Designing a minibinder against a Pseudanabaena DUF3143 protein

The target was a DUF3143 domain-containing protein from an unclassified Pseudanabaena, possibly a single domain of it.

Target sequence: MHLPSSDTPLYNHPLPAIESWLQNQGCKQDKNNVSSWYVRRNGWEAEISMDIEEIRVRYINAIAGNKDIQRVFPYSLSRRDIEDAIFTGP

Starting binder sequence: SIEELKRAFLQFVTGGEYIAELAEHVGNLIKEYAKLSEEARKEAEKLLKMMGEFVSVYDFLSEEEREKYRKKLRKQAKKLIKAIERALQ

A model of the two together, with the target as the first chain:
Amino acid sequence: MHLPSSDTPLYNHPLPAIESWLQNQGCKQDKNNVSSWYVRRNGWEAEISMDIEEIRVRYINAIAGNKDIQRVFPYSLSRRDIEDAIFTGP
Amino acid sequence: SIEELKRAFLQFVTGGEYIAELAEHVGNLIKEYAKLSEEARKEAEKLLKMMGEFVSVYDFLSEEEREKYRKKLRKQAKKLIKAIERALQ
Repeated sequence: MHLPSSDTPLYNHPLPAIESWLQNQGCKQDKNNVSSWYVRRNGWEAEISMDIEEIRVRYINAIAGNKDIQRVFPYSLSRRDIEDAIFTGP
Repeated sequence: SIEELKRAFLQFVTGGEYIAELAEHVGNLIKEYAKLSEEARKEAEKLLKMMGEFVSVYDFLSEEEREKYRKKLRKQAKKLIKAIERALQ
């Protein structure tokens, strides 16, 4: 999928482009919940949810005591900013 | 499912020049969910009206004006989603 430039706000990406971008980052779409994506990296893992007004990221077991960290990003951010924020990790 | 409705709506609101074609698909899903309750019907009617207006004016709007419409659409879609969730509890 051709992606808009990385300076483009995410709300100006067609949804297939957003989904291709997530696949290129190594995320796997949940077959039972198409808005939910999972990624595993060295030292952390996360669920990324494409919600109506925002992107929600849940870093699984990111805090001692098996507690999650949740972050929320507006679609008005550029793809570069969102990519940096999510995939740097908790 | 509600998640399929969310995805169809996101595809519509980000669809650019293809919003008219995408409106038909998401509109059909909205109409199906509107049957779940009076609250869902009310919110669905508002959302469908706003979607039709957006499609009709889209080519004549600046990108700033388009984004203002998208924010209103997203707020209304969230109200519909909450009504659907309440109806399914």

Every structure described here, and every gain, loss or lack of change, was estimated by computation rather than measured.

The first candidate combined p.Glu3Gln and p.Arg7Ala in the binder's first helix, and came out behind in the prediction. Neither it nor the starting design could be placed reliably on the target, so no contacts explained the difference. The starting design remained the incumbent.

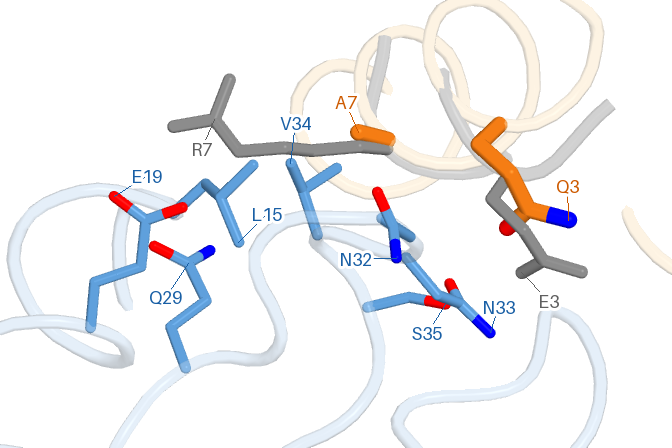
Binder p.Glu3Gln and p.Arg7Ala with target residues including Glu19, Asn33 and Ser35; old side chains are gray, new ones orange and target residues blue. Each close-up shows one of several predicted models, with close polar atoms joined by dashes; the discussion ignores those that don't recur across predictions.

With p.Glu67Gln and p.Ile81Val, both in the fourth helix, the modelled interface improved. A credible binding position emerged, in which binder Gln67 lay against target Tyr11 and hydrogen-bonded to Asn12, while binder Val81 grazed target Ile52. A neutral amide may suit that loop better than a carboxylate, although neither substitution was tested alone. Both were carried forward.

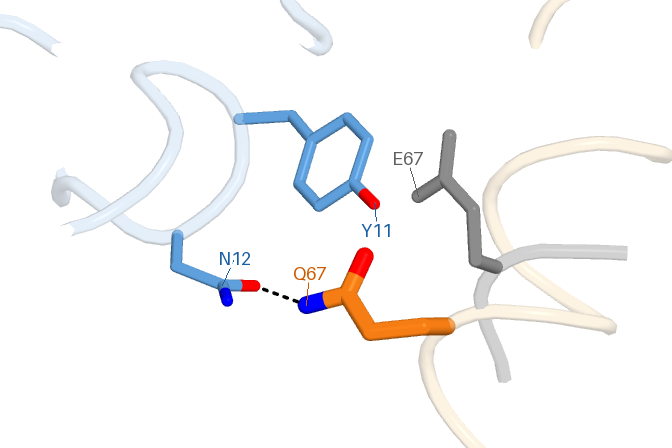
Binder p.Glu67Gln with target Tyr11 and Asn12.

The pair p.Lys75Arg and p.Lys78Gly was predicted to be damaging and was dropped. In the incumbent, binder Lys78 had packed against target Glu53 and formed a salt bridge with it, while Lys75 only brushed it. The candidate had no dependable placement. Glycine removes the charge and tends to destabilize helices, a plausible cause that could not be separated from the arginine's effect.

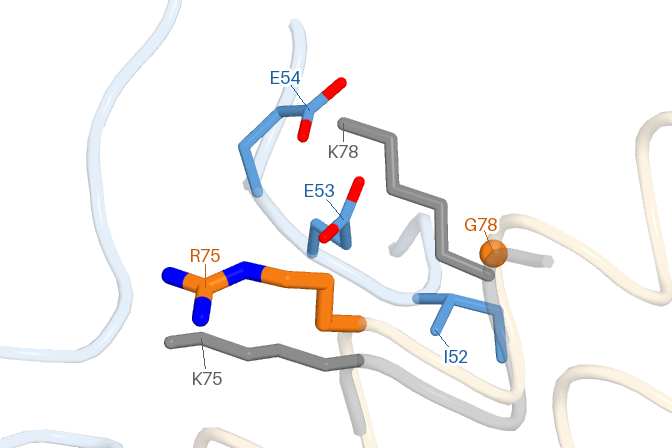
Binder p.Lys78Gly and p.Lys75Arg with target Ile52, Glu53 and Glu54.

In the second helix, p.Tyr33His came out ahead in the prediction and was kept. Neither side chain made lasting contact with the target, but binder Leu10 gained packing against target Tyr75. The benefit was presumably indirect, perhaps a small adjustment in how the helices sat together.

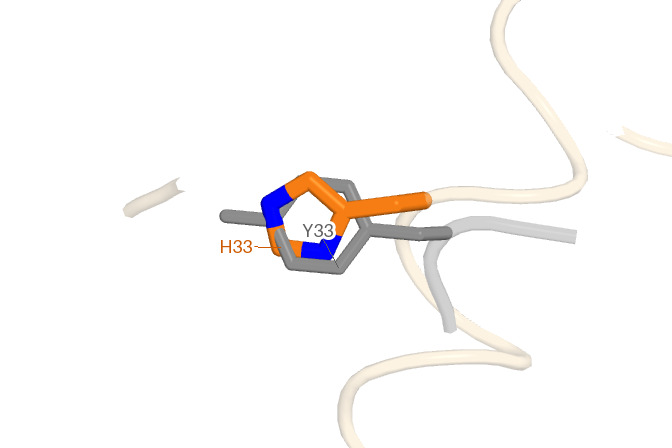
Binder p.Tyr33His, with no target residue near enough to draw.

When p.Leu10Gly was combined with p.Lys78Ile, the modelled interface deteriorated sharply. Binder Leu10 had nestled against target Leu15, Met50 and Tyr75, and Lys78 had, in this incumbent, paired with target Glu54. The candidate gave up both a hydrophobic side chain and a charge pair, and no longer docked convincingly. Either loss could have contributed, and both substitutions were discarded.

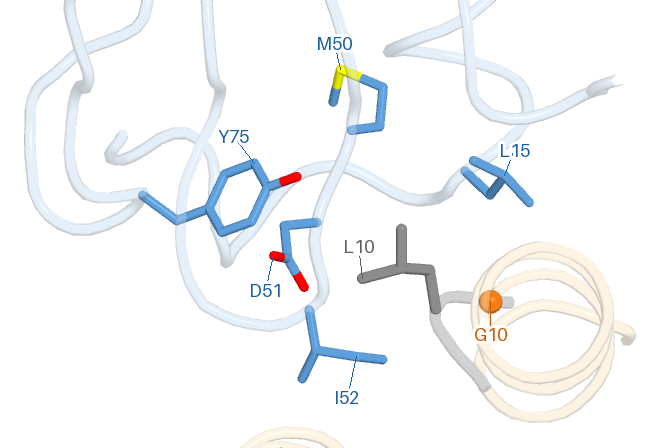
Binder p.Leu10Gly with target residues including Leu15, Met50 and Tyr75.

Together, p.Gly16Lys and p.Arg41Glu were predicted to be advantageous, and both joined the incumbent. Binder Lys16, in a loop, lightly touched target Asn12, where glycine had made no steady contact. Position 41, in the third helix, stayed out of contact before and after. So faint a new interaction did little to explain the gain.

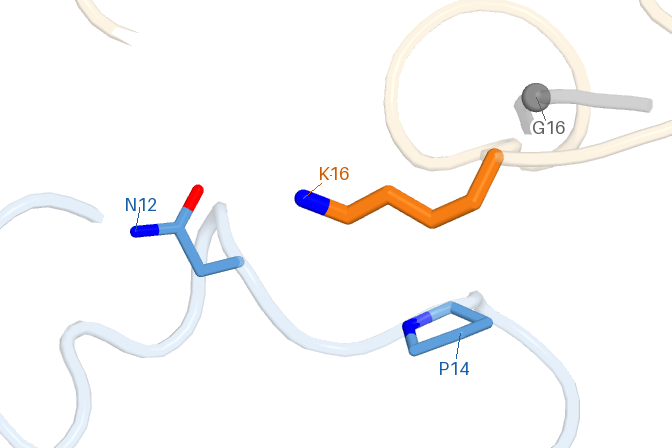
Binder p.Gly16Lys with target Asn12 and Pro14.

The substitution p.Lys6Glu came out far behind in the prediction and was rejected. From the first helix, binder Lys6 had formed a salt bridge with target Asp51 and rested against Ile52. Glutamate would set one negative charge beside another, which probably explained why no reliable complex was found.

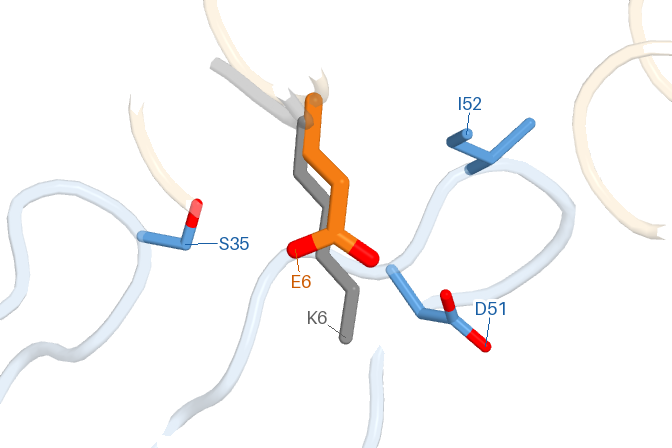
Binder p.Lys6Glu with target Ser35, Asp51 and Ile52.

The charge-preserving pair p.Glu4Asp and p.Arg7Lys was predicted to be damaging, so the incumbent stood. Binder Asp4 skimmed target Val34 as glutamate had, and Lys7 retained arginine's salt bridge to target Glu19 and its packing on Leu15 and Val34. However, binder Leu10 lost its packing on target Tyr75. Even conservative substitutions, it seemed, could disturb a contact further along the helix.

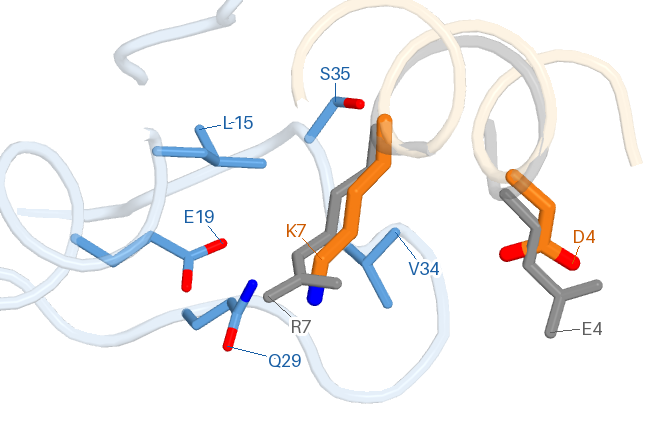
Binder p.Arg7Lys and p.Glu4Asp with target residues including Leu15, Glu19 and Val34.

For p.Lys78Arg, the prediction was essentially unchanged. Like lysine, the binder's arginine lay against target Glu53 and made a salt bridge with it. Either long, positive side chain apparently served this acidic neighbor, and the incumbent kept its lysine.

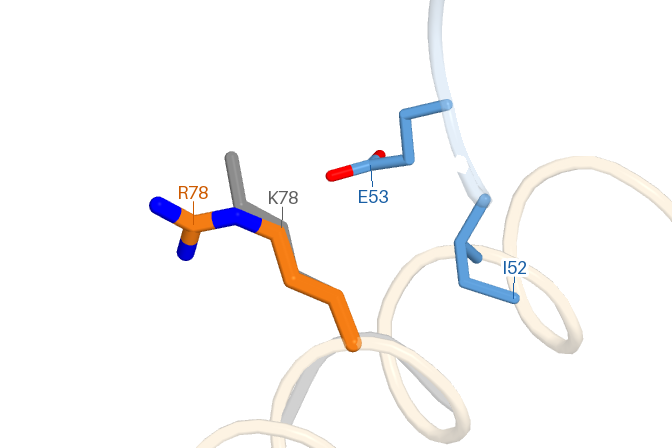
Binder p.Lys78Arg with target Ile52 and Glu53.

With p.Lys75Tyr, the modelled interface deteriorated. Both the old and the new binder side chains made only glancing contact with target Glu53, leaving the result without a clear explanation. Losing a positive charge near an acidic loop may have mattered. Lys75 was retained.

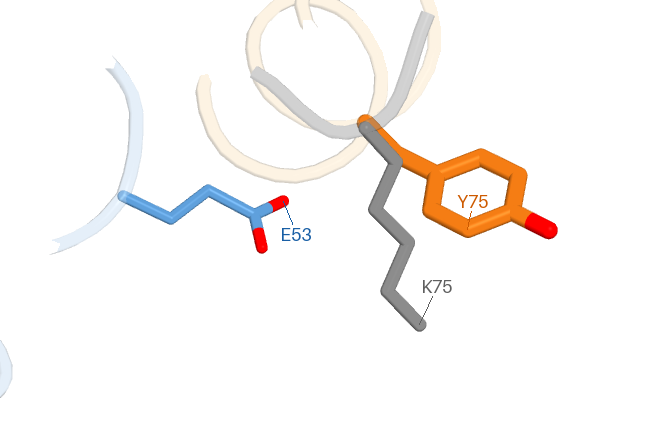
Binder p.Lys75Tyr with target Glu53.

Back in the first helix, p.Gln11Arg was predicted to be advantageous and was adopted. Glutamine had scarcely reached target Leu15, whereas arginine packed against it, probably helped by its longer hydrocarbon stem. Elsewhere, binder Val81 settled against target Ile52, while binder Arg7 gave up its packing on target Leu15.

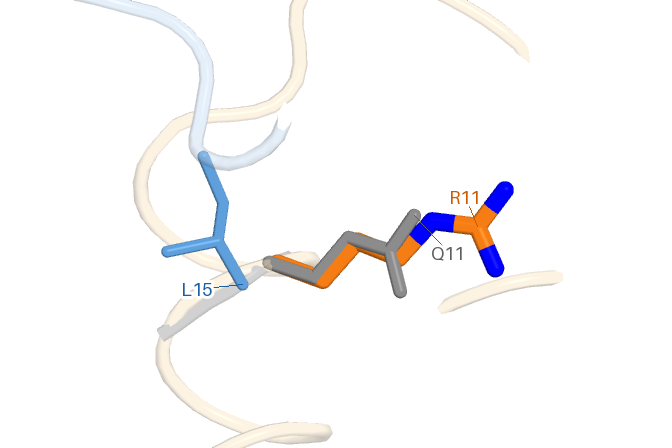
Binder p.Gln11Arg with target Leu15.

The charge reversal p.Glu3Lys fell far behind in the prediction and was not kept. Binder Glu3 had lain against target Asn33 and hydrogen-bonded to Ser35, but the lysine candidate lacked a trustworthy placement. Lysine's side chain cannot accept a hydrogen bond as a carboxylate does, so it was probably a poor partner for that serine.

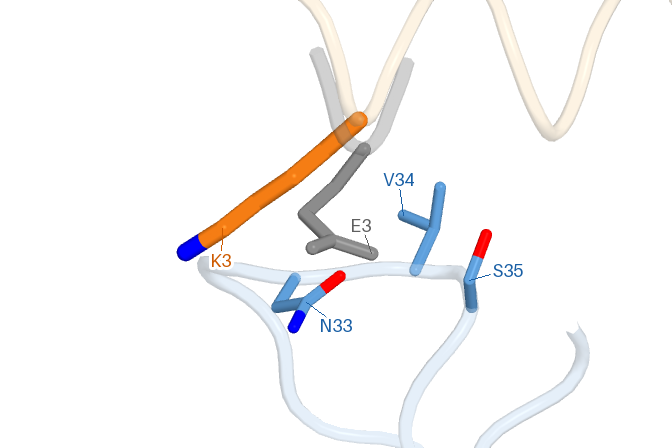
Binder p.Glu3Lys with target Asn33, Val34 and Ser35.

The substitution p.Lys6Gln was predicted to be severely damaging, and the incumbent stood. A well-defined complex was again lost when the binder lysine that paired with target Asp51 and leaned on Ile52 was replaced. Because glutamine is neutral, repulsion could not account for both results at this position. The positive charge itself appeared to matter.

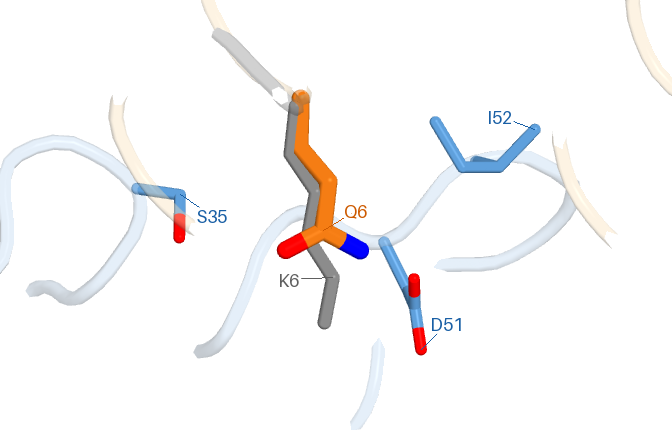
Binder p.Lys6Gln, laid onto the incumbent's pose, with target Ser35, Asp51 and Ile52.

With p.Leu10His, the modelled interface deteriorated greatly, and the candidate was set aside. Binder Leu10 had filled the patch formed by target Leu15, Met50 and Tyr75, whereas histidine yielded no convincing docking. A flat, polar ring probably suited that greasy surface poorly. As a lone substitution, this showed directly how much the prediction depended on position 10.

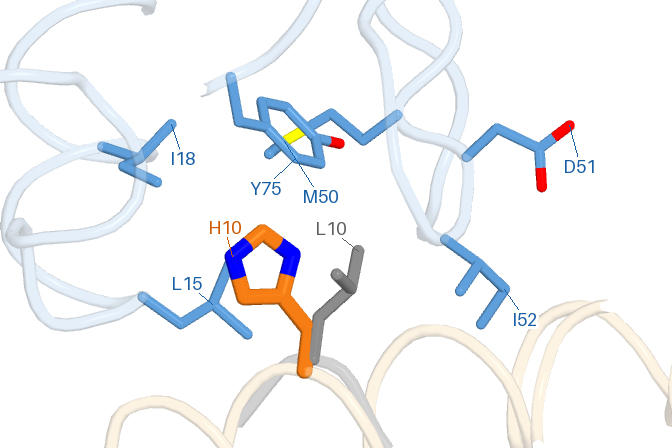
Binder p.Leu10His with target residues including Leu15, Met50 and Tyr75.

Combining p.Leu10Val with p.Thr14Met put the candidate far behind in the prediction, and neither was retained. Besides the hydrophobic contacts of binder Leu10, the incumbent had Thr14 resting on target Pro14 and hydrogen-bonding to the backbone of Leu15. The candidate could not be positioned with confidence. Valine may have been too short, and methionine lacks threonine's hydroxyl, but their effects were not separable.

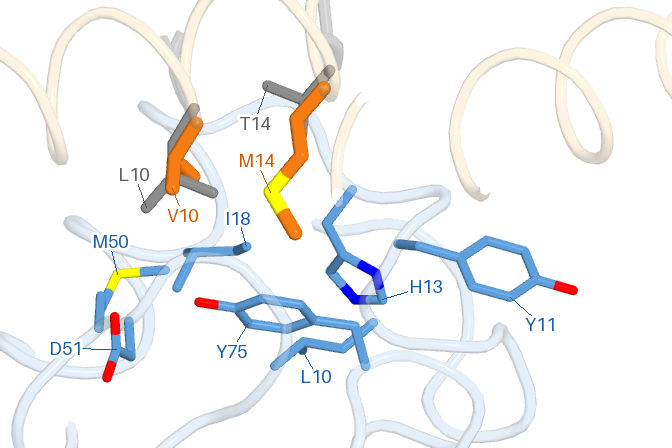
Binder p.Thr14Met and p.Leu10Val with target residues including Tyr11, His13, Met50 and Tyr75.

The pair p.Lys78Val and p.Val81Lys was predicted to be tolerated, without displacing the incumbent. Binder Val78 lost the salt bridge to target Glu53 but packed on both Glu53 and Ile52. Binder Lys81 kept valine's contact with target Ile52 and formed a salt bridge to Asp51, while binder Lys6 lost its own. The gains and losses seemed to cancel, suggesting that target Asp51 could take its positive partner from either helix.

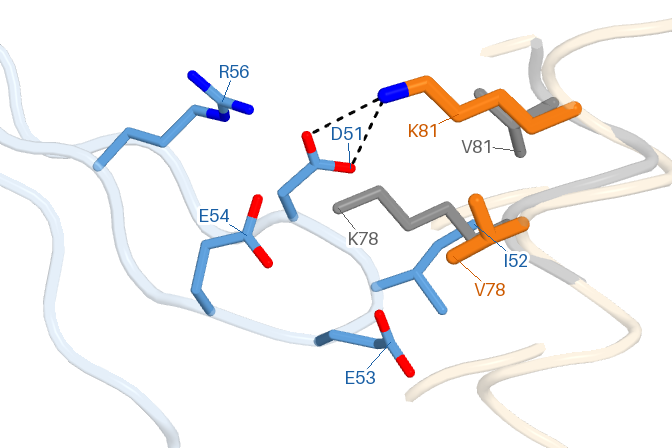
Binder p.Lys78Val and p.Val81Lys with target Asp51, Ile52, Glu53, Glu54 and Arg56.

The modelled interface improved with p.Val26Leu, in the second helix, and this candidate became the incumbent. Neither side chain held a contact with the target, and binder Arg74 lost its packing on target Ile52, so the contacts did not account for the gain. Leucine favors helices more than valine does and may have steadied the binder's fold.

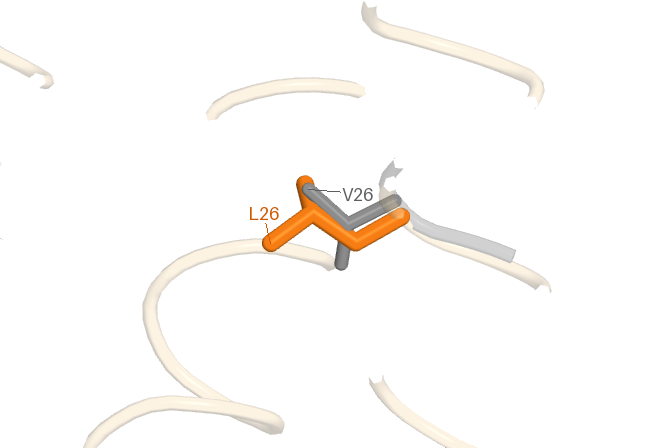
Binder p.Val26Leu, with no target residue near enough to draw.

In the third helix, p.Tyr58Phe came out about level in the prediction. Neither ring engaged the target steadily, so the binder's hydroxyl here seemed to matter little. Tyr58 stayed.

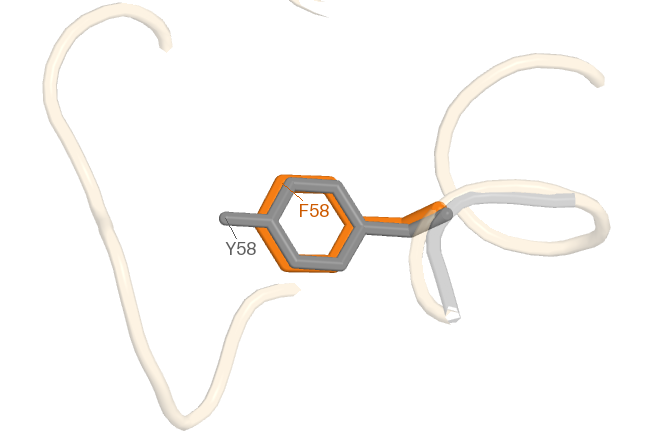
Binder p.Tyr58Phe, with no target residue near enough to draw.

The best design overall carried p.Gln11Arg, p.Gly16Lys, p.Val26Leu, p.Tyr33His, p.Arg41Glu, p.Glu67Gln and p.Ile81Val. It came out far ahead of the starting design in the prediction, with a confidently modelled interface.

Final binder sequence: SIEELKRAFLRFVTGKEYIAELAEHLGNLIKEHAKLSEEAEKEAEKLLKMMGEFVSVYDFLSEEERQKYRKKLRKQAKKLVKAIERALQ

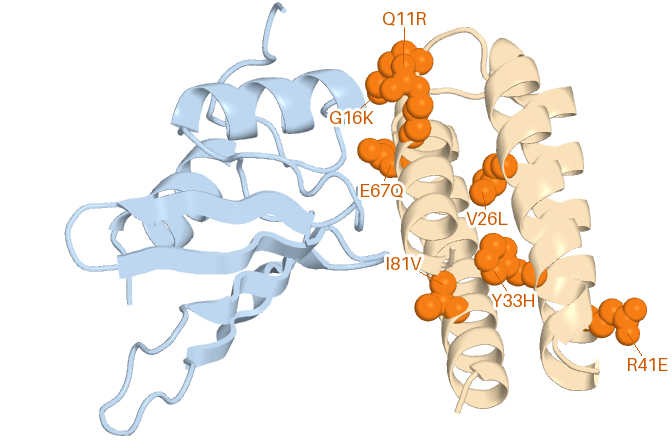
The whole final complex, with the target pale blue, the binder pale orange and side chains that differ from the start as orange spheres.

The predictions favored a binder that met this target with its first and fourth helices. In the first, they preferred leucine at position 10 against target Leu15, Met50 and Tyr75, a positive Lys6 beside target Asp51, and Glu3 hydrogen-bonding to target Ser35. Binder Arg7 paired with target Glu19, Arg11 covered target Leu15, and the small hydroxyl-bearing Thr14 reached that leucine's backbone.

In the fourth helix, the favored design set the amide of Gln67 against target Tyr11 and Asn12, and Arg74 against target Tyr75 and the backbone of Ile52. Nonpolar Ala77 and Val81 joined binder Phe9 around target Ile52. Binder position 78, beside target Glu53, was more permissive, accepting arginine, or valine when accompanied by Lys81; its lysine ended up near the like charge of target Arg56.

The predictions argued against neutralizing or reversing binder Lys6, putting lysine at position 3 or tyrosine at 75, and making position 10 polar. Shrinking Leu10 also fared badly, though only in paired substitutions. Away from the interface, they favored Leu26 and His33, probably for how these supported the helices that did touch the target.